# Reshaping a minibinder against a YkvP/CgeB spore protein

A helical valine stood out on the target surface, where a tryptophan, a glutamine and a phenylalanine of the starting binder converged. The target was a spore protein from Bacillota with a YkvP/CgeB glycosyl transferase-like domain, and the binder was a 65-residue minibinder. Every structure and outcome here was computed, and none was measured.

Target sequence: MKILFTNPAPIIKYGMQPGFEKHGWQTDRLEVPEQTADGLRRKIDAFKPDYLFTDSGVAHQDIIFPILEQTAIPHIYWAIEDPVANAVMAMTWAARSVLSLTPCVEMLDNYKRNGHRAICIPFAIDPDYYYRYPVEPELAMLDAVHIGNNYNVFPERVAAYRYIIQPFIDRSANLAVYGMDWRNPSHAYTLPDRVNKGYLAHECTGPLYSSAKIVLGLHSIVDSATMQSMRTFEVLGCGGFLLTQRTKAISSMFEDHKHLVASSSYRETVELMKYYLPRDEARARIAEQGMKHVHKYHTYERRVAEILQALP

Starting binder: MITLEQVEKVRKKYGEDTPESKKFLKYYKDKGGKLTPKDLTEYWEENPESKKLIQLMFDEIMKNR

Structure prediction before any mutation:
Amino acid sequence: MKILFTNPAPIIKYGMQPGFEKHGWQTDRLEVPEQTADGLRRKIDAFKPDYLFTDSGVAHQDIIFPILEQTAIPHIYWAIEDPVANAVMAMTWAARSVLSLTPCVEMLDNYKRNGHRAICIPFAIDPDYYYRYPVEPELAMLDAVHIGNNYNVFPERVAAYRYIIQPFIDRSANLAVYGMDWRNPSHAYTLPDRVNKGYLAHECTGPLYSSAKIVLGLHSIVDSATMQSMRTFEVLGCGGFLLTQRTKAISSMFEDHKHLVASSSYRETVELMKYYLPRDEARARIAEQGMKHVHKYHTYERRVAEILQALP
Amino acid sequence: MITLEQVEKVRKKYGEDTPESKKFLKYYKDKGGKLTPKDLTEYWEENPESKKLIQLMFDEIMKNR
Repeated sequence: MKILFTNPAPIIKYGMQPGFEKHGWQTDRLEVPEQTADGLRRKIDAFKPDYLFTDSGVAHQDIIFPILEQTAIPHIYWAIEDPVANAVMAMTWAARSVLSLTPCVEMLDNYKRNGHRAICIPFAIDPDYYYRYPVEPELAMLDAVHIGNNYNVFPERVAAYRYIIQPFIDRSANLAVYGMDWRNPSHAYTLPDRVNKGYLAHECTGPLYSSAKIVLGLHSIVDSATMQSMRTFEVLGCGGFLLTQRTKAISSMFEDHKHLVASSSYRETVELMKYYLPRDEARARIAEQGMKHVHKYHTYERRVAEILQALP
Repeated sequence: MITLEQVEKVRKKYGEDTPESKKFLKYYKDKGGKLTPKDLTEYWEENPESKKLIQLMFDEIMKNR
């Protein structure tokens, strides 16, 4: 069987695509310059896929929808923005798909109500890419790291910046934050220049997760049993010690003080900082348990097994 | 909150001079610049002709996935 991915995002390149290959599928993907009508047509003609797989938004809709109508190649849609854009984005794609995948289990009823076949596929990792990297001495000096953009539209996430990130600033920890918009004056939360490190290529994240003492986790969606930041799985897969915002998904999928530690308040984060920063052995034990857990249960090889069982 | 920068970027992609774009900018300003993702869905439900514009807004606020 052959599957063509229409988008080269890291969750495809280092996740879903290798996951299909581990089940013996032949795969190809569009790179960014190939995301045109002609580029897609040339790939289809050369590769002759049995399935198309999309996780893109509106930007590729005008390219992909005509091809789906013209070729009758079955399409799989991965609604990675669920639940936020479900009504206007995911339902539009689901109408043109033989199967929709959602990381948000609570959205399954909405697909079914609209006559669309869907399964819940939480984020995961490819353990061949997300593993414990050699510790880099300069990165090991970091008390904490956060990798993520400053998403201003999610009030629980913005509130969590104040109780997950801010305590490290207030207590003068050696903190680095990578991502965009941390200095945007229109946003509700901003960082001092000294901690804001700017853009980080995805290929550089593993060494940071494996080396920093504490990795900080933030989530936009807090009330789903399954939807959470994809970085949860990436941090744990790299053997990082994760201090994360407490959400329904974190509590349902992981054990506090076993795979990670979770916080719901400024005071709780301060207590976790004070306890864990000086306790290398305690952090290493939790990080090891978290890594083993995601390598065993939360791989794209396992997610693809579920996808293959659900294909018509 | 959705920023004016994000709104203007999307309006430029969609067509700044279209009725849908002008109506949405007015709505954004009438809300005092305090739009949420839920507001975008509600706006589309009341203004179905703006579907493409609202889809572009969701793309913009969720970018870098």

That valine was the target's V88. The binder's fourth helix lay across it and target V58, ending in a short C-terminal loop. Each mutant was made from, and compared with, the best binder so far, which we call the parent sequence.

## 1. R65F

With R65F, predicted affinity rose. The binder's terminal arginine had rested against target I80 and E81, whereas phenylalanine settled against target M227. A nonpolar ring plausibly suited that methionine, and binder M62 also gained contact with target V84. This mutant became the parent sequence.

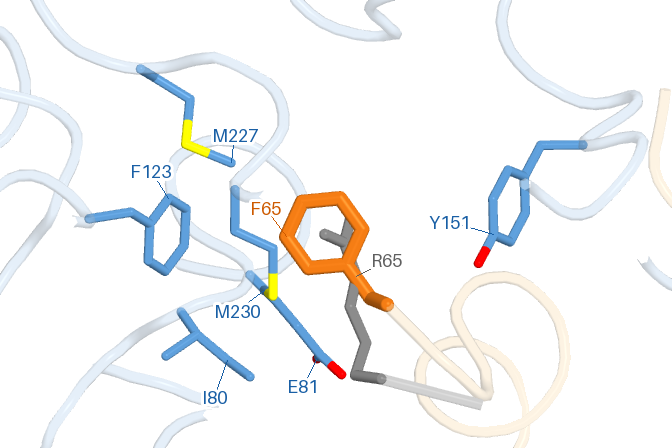
R65F, with the old side chain gray, the new one orange, and target residues including I80, E81 and M227 blue. Each close-up shows one of several predicted models, with close polar atoms joined by dashes; the discussion ignores those that don't recur across predictions.

## 2. I2L + Q55E

I2L + Q55E made the modelled interaction much weaker. Either side chain at loop position 2 only grazed target V153. In helix 4, glutamate lost glutamine's hydrogen bonds to target Q61 and the V88 backbone, and binder K51 left target T92. Losing the amide donor was the likelier cause, though neither replacement was tested alone.

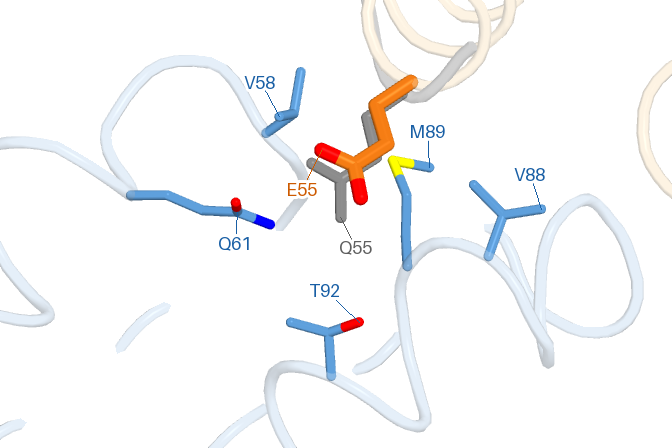
Q55E among target V58, Q61, V88 and T92.

## 3. F58R + N64D

The modelled interface deteriorated sharply with F58R + N64D. Binder F58, in helix 4, had nestled against target V84, A85 and V88, while the loop backbone at N64 had bonded to target Y151. The mutant could not be placed reliably. Putting a charge on that nonpolar patch was a plausible cause.

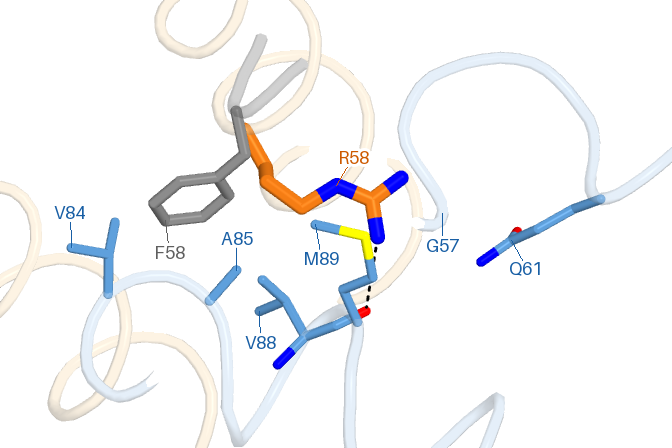
F58R beside target V84, A85 and V88.

## 4. Q55Y + K63V

Predicted affinity fell with Q55Y + K63V. Tyrosine found a hydrogen bond to target W93 but gave up those to target Q61 and V88, and binder K51 again left target T92. In the terminal loop, position 63 lost its backbone bond to target Y151. The new bond apparently could not offset these losses.

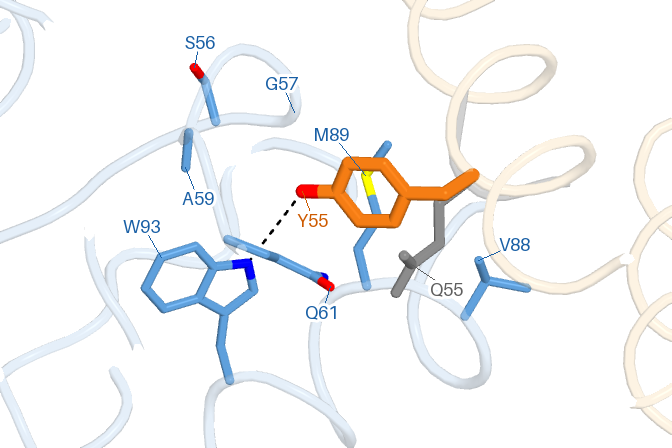
Q55Y near target Q61, V88, M89 and W93.

## 5. M62R

M62R alone sent predicted affinity steeply down. This helix 4 methionine had fitted against target E81, V84 and F154, and with arginine no dependable arrangement emerged. Despite the nearby acid, the spot seemed to need a nonpolar side chain.

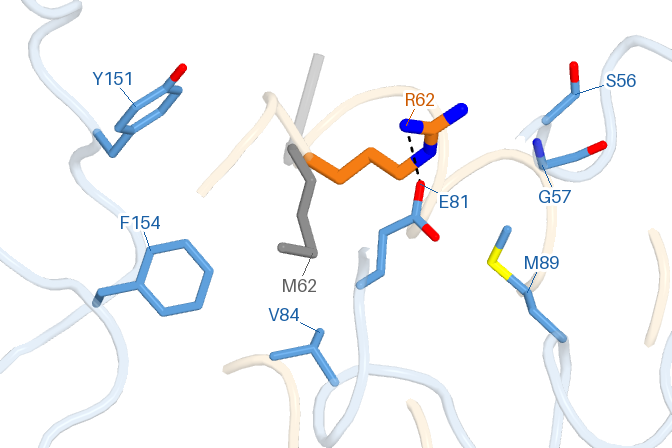
M62R with target E81, V84 and F154.

## 6. I54L + L56I

I54L + L56I, both in helix 4, greatly weakened the modelled interaction. Position 54 still only brushed target V88, I56 gained contact with target V58, and binder F65 shifted from target M227 to R231. These contacts did not explain so large a loss.

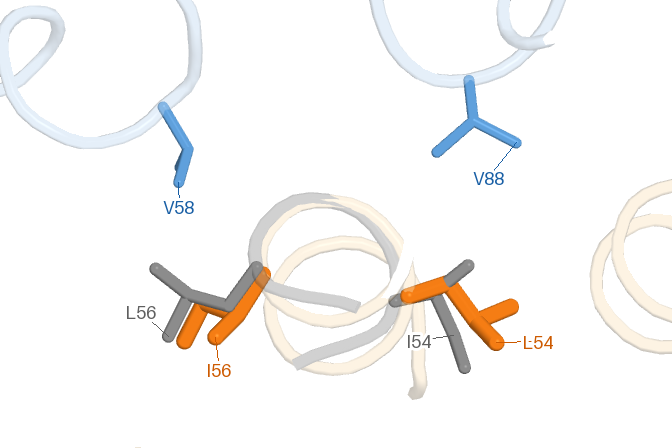
I54L + L56I beside target V58 and V88.

## 7. F58W

Under F58W, the modelled interface deteriorated severely. Phenylalanine had fitted against target V84, A85 and V88, but tryptophan left the binder's placement uncertain. Since it too is aromatic, the patch probably selected for size and shape as well as nonpolar character.

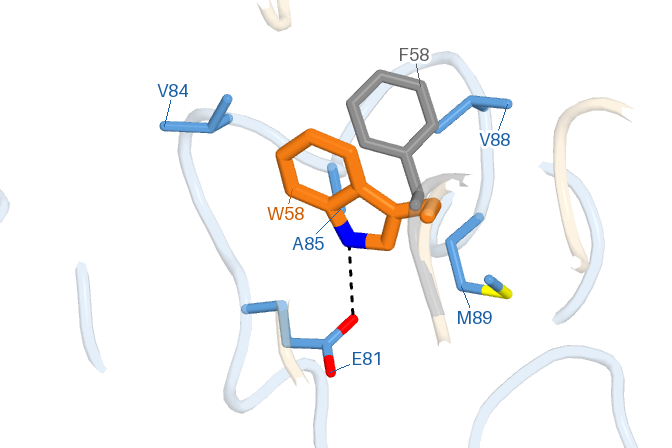
F58W near target V84, A85, V88 and M89.

## 8. D59Y + N64E

D59Y + N64E strengthened the modelled interaction. In helix 4, tyrosine kept contact with target V58 and removed a carboxylate lying close to target E81. Position 64 lost its backbone bond to target Y151, while binder F65 moved from target M227 onto I147, N149 and Y178. That new seat may have supplied the gain, but neither replacement could be credited alone. Both were carried forward.

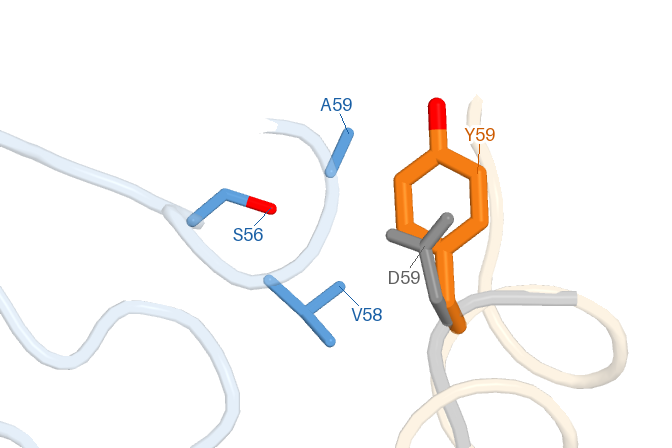
D59Y beside target S56, V58 and A59.

## 9. K51R + F58L

With K51R + F58L, predicted affinity dropped. Arginine lost the hydrogen bond that lysine had made from helix 4 to target T92. Leucine still reached target V88 but no longer V84 or A85, suggesting that it underfilled the patch. Either loss could have mattered.

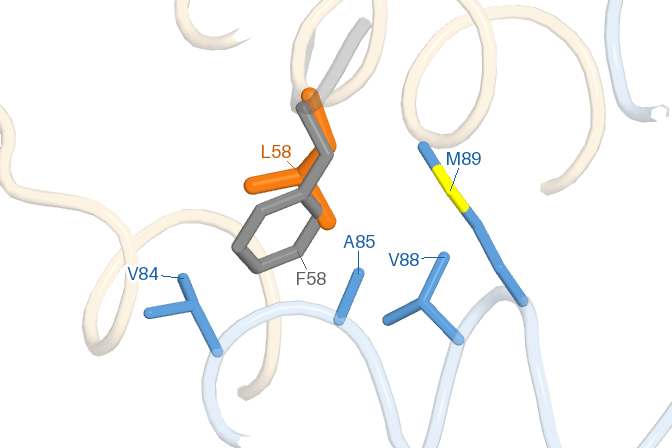
F58L with target V84, A85 and V88.

## 10. I54L

I54L, now by itself, made the modelled interaction weaker. In this parent sequence isoleucine leaned on target V88, whereas leucine made no lasting contact. The two are isomers, so the position of the branch probably mattered.

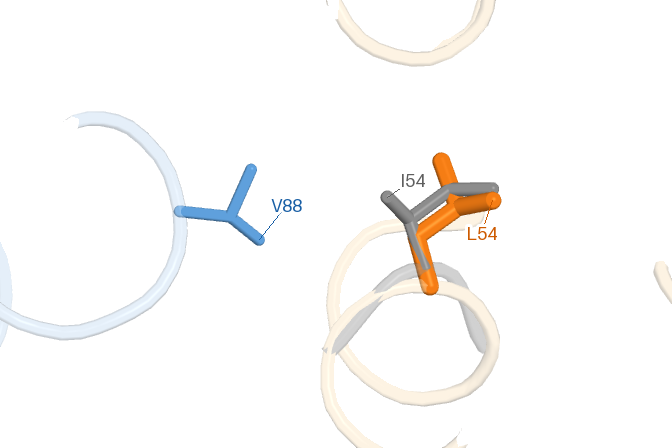
I54L next to target V88.

## 11. I54V + K63I

The modelled interface deteriorated with I54V + K63I. Valine stayed against target V88, while the backbone at position 63 kept its bond to target Y151 but lost the one to N149. A β-branched residue may have strained the loop, or the smaller valine may have packed less fully.

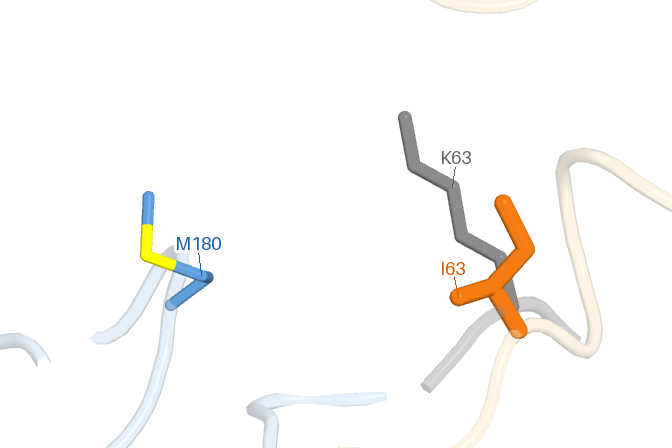
K63I next to target M180.

## 12. L56Y + Y59E

L56Y + Y59E improved the modelled interface. Y56 reached target V58, which leucine had not held, and E59 lay against that valine and hydrogen-bonded to its backbone. Binder K52 also closed in on target V58, and K51 on target V88. Helix 4 appeared more snugly seated, and an acid at 59 was evidently acceptable. Both replacements entered the parent sequence.

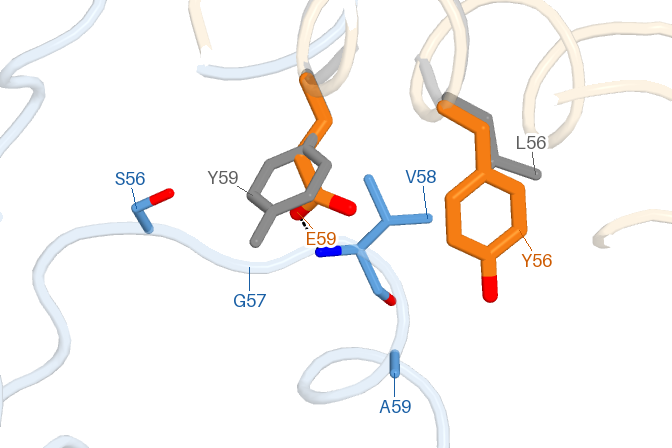
L56Y + Y59E around target G57, V58 and A59.

## 13. E59R + E64H

Predicted affinity fell a long way with E59R + E64H. Arginine lost both the packing and the backbone hydrogen bond at target V58, and binder K51 and K52 lost their recently gained contacts. Histidine merely skimmed the target. Loosening of helix 4 seemed the likelier explanation.

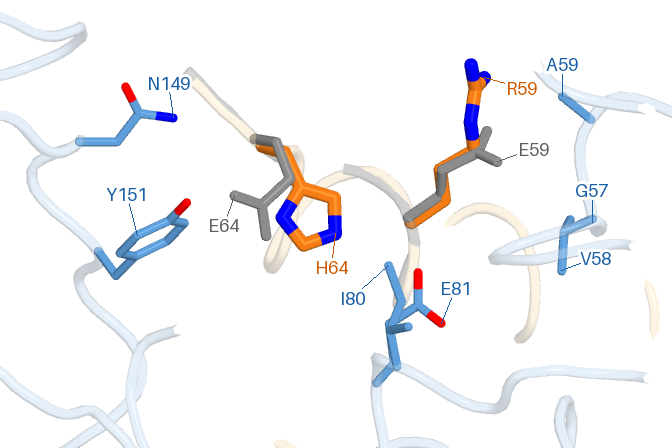
E59R + E64H with target V58, A59, E81 and Y151.

## 14. K51Q + K63L

After K51Q + K63L, the modelled interaction was weaker. Leucine preserved the loop's contacts with target N149, Y151 and M180. Glutamine still hydrogen-bonded to target T92 but lacked lysine's packing there and on V88, and binder K52 and E59 eased off target V58. The lost packing may have been the cost.

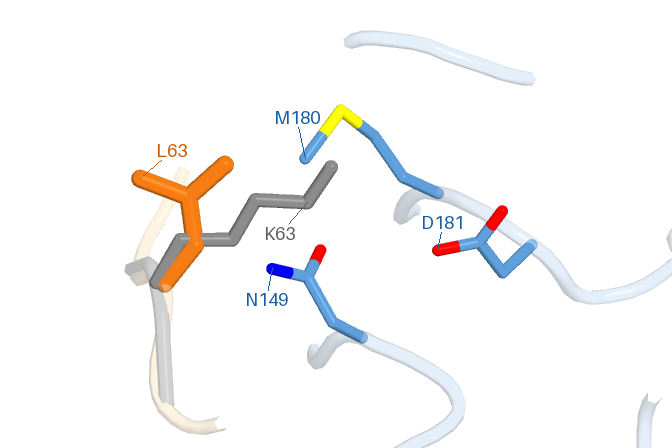
K63L near target N149, M180 and D181.

## 15. F65M

F65M left predicted affinity about unchanged. Methionine kept the ring's contacts with target Y178, G179, Y199 and L200, trading I147 and N149 for G148. This pocket apparently accepted a large nonpolar group without needing a ring. The parent sequence kept F65.

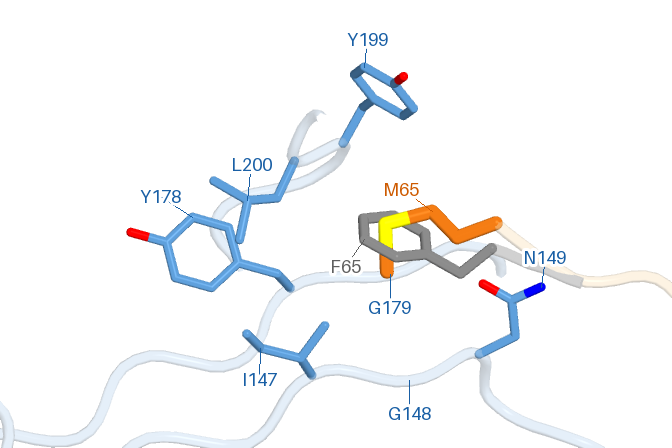
F65M among target I147, Y178, Y199 and L200.

## 16. Q55R + Y56R

Q55R + Y56R caused a large deterioration of the modelled interface. R55 formed a salt bridge with target D62 but abandoned glutamine's hydrogen bonds. R56 lost target V58, and binder K51 came away from target V88 and T92. The ion pair seemed a poor exchange for that close fit.

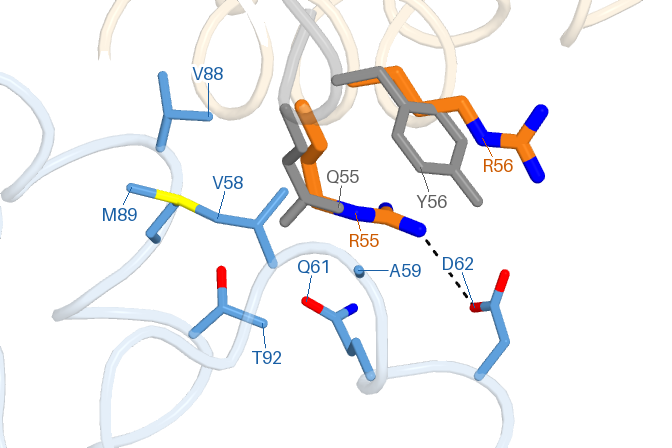
Q55R + Y56R with target V58, Q61, D62 and V88.

## 17. K52L + F65D

With K52L + F65D, the modelled interaction got weaker. Leucine removed helix 4's salt bridge to target D62, and binder E59 let go of target V58. Aspartate hardly engaged the terminal pocket, probably because a small charged group suited it poorly. The two effects could not be separated.

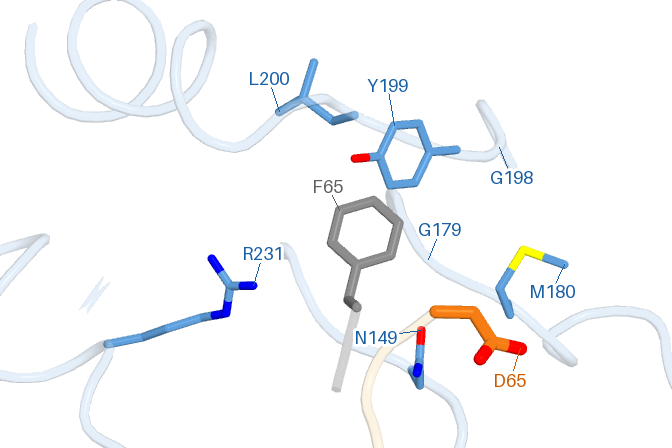
F65D near target N149, Y199 and L200.

## What the predictions favored

The best design was mutant 12, which differed from the start by L56Y + D59E + N64E + R65F. Its predicted affinity was far higher, and its interface was modelled with confidence.

Final binder: MITLEQVEKVRKKYGEDTPESKKFLKYYKDKGGKLTPKDLTEYWEENPESKKLIQYMFEEIMKEF

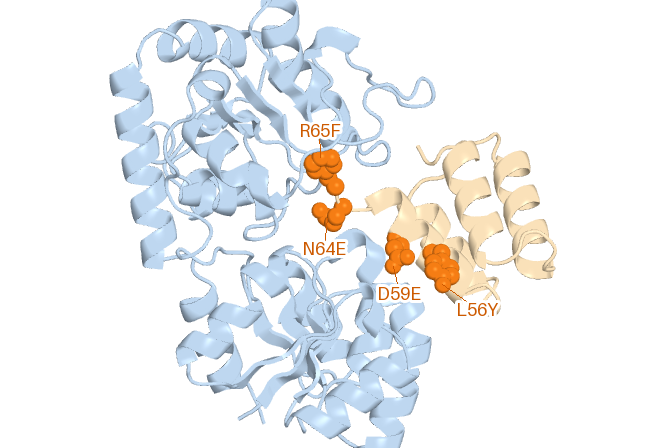
The final complex, with the target pale blue, the binder pale orange and side chains differing from the start as orange spheres.

Helix 4 carried the modelled interface. The predictions favored phenylalanine at binder position 58 against target V84, A85 and V88, methionine at 62 against target V84 and F154, and isoleucine over leucine at 54. At 65 they favored a large nonpolar residue, phenylalanine or methionine, in the pocket around target Y178 and Y199.

Paired replacements gave less certain support to the binder's Q55 as a hydrogen-bonding amide, Y56 and E59 around target V58, and K51 and K52 facing target T92 and D62. Binder M1, P37 and W44 also made contact but were never varied.

The choices to avoid were a larger, smaller or charged residue at 58, arginine at 55, 56, 59 or 62, and aspartate at 65, although several appeared only in pairs. Overall, the predictions favored closely fitting nonpolar side chains, bordered by hydrogen bonds to the target's backbone.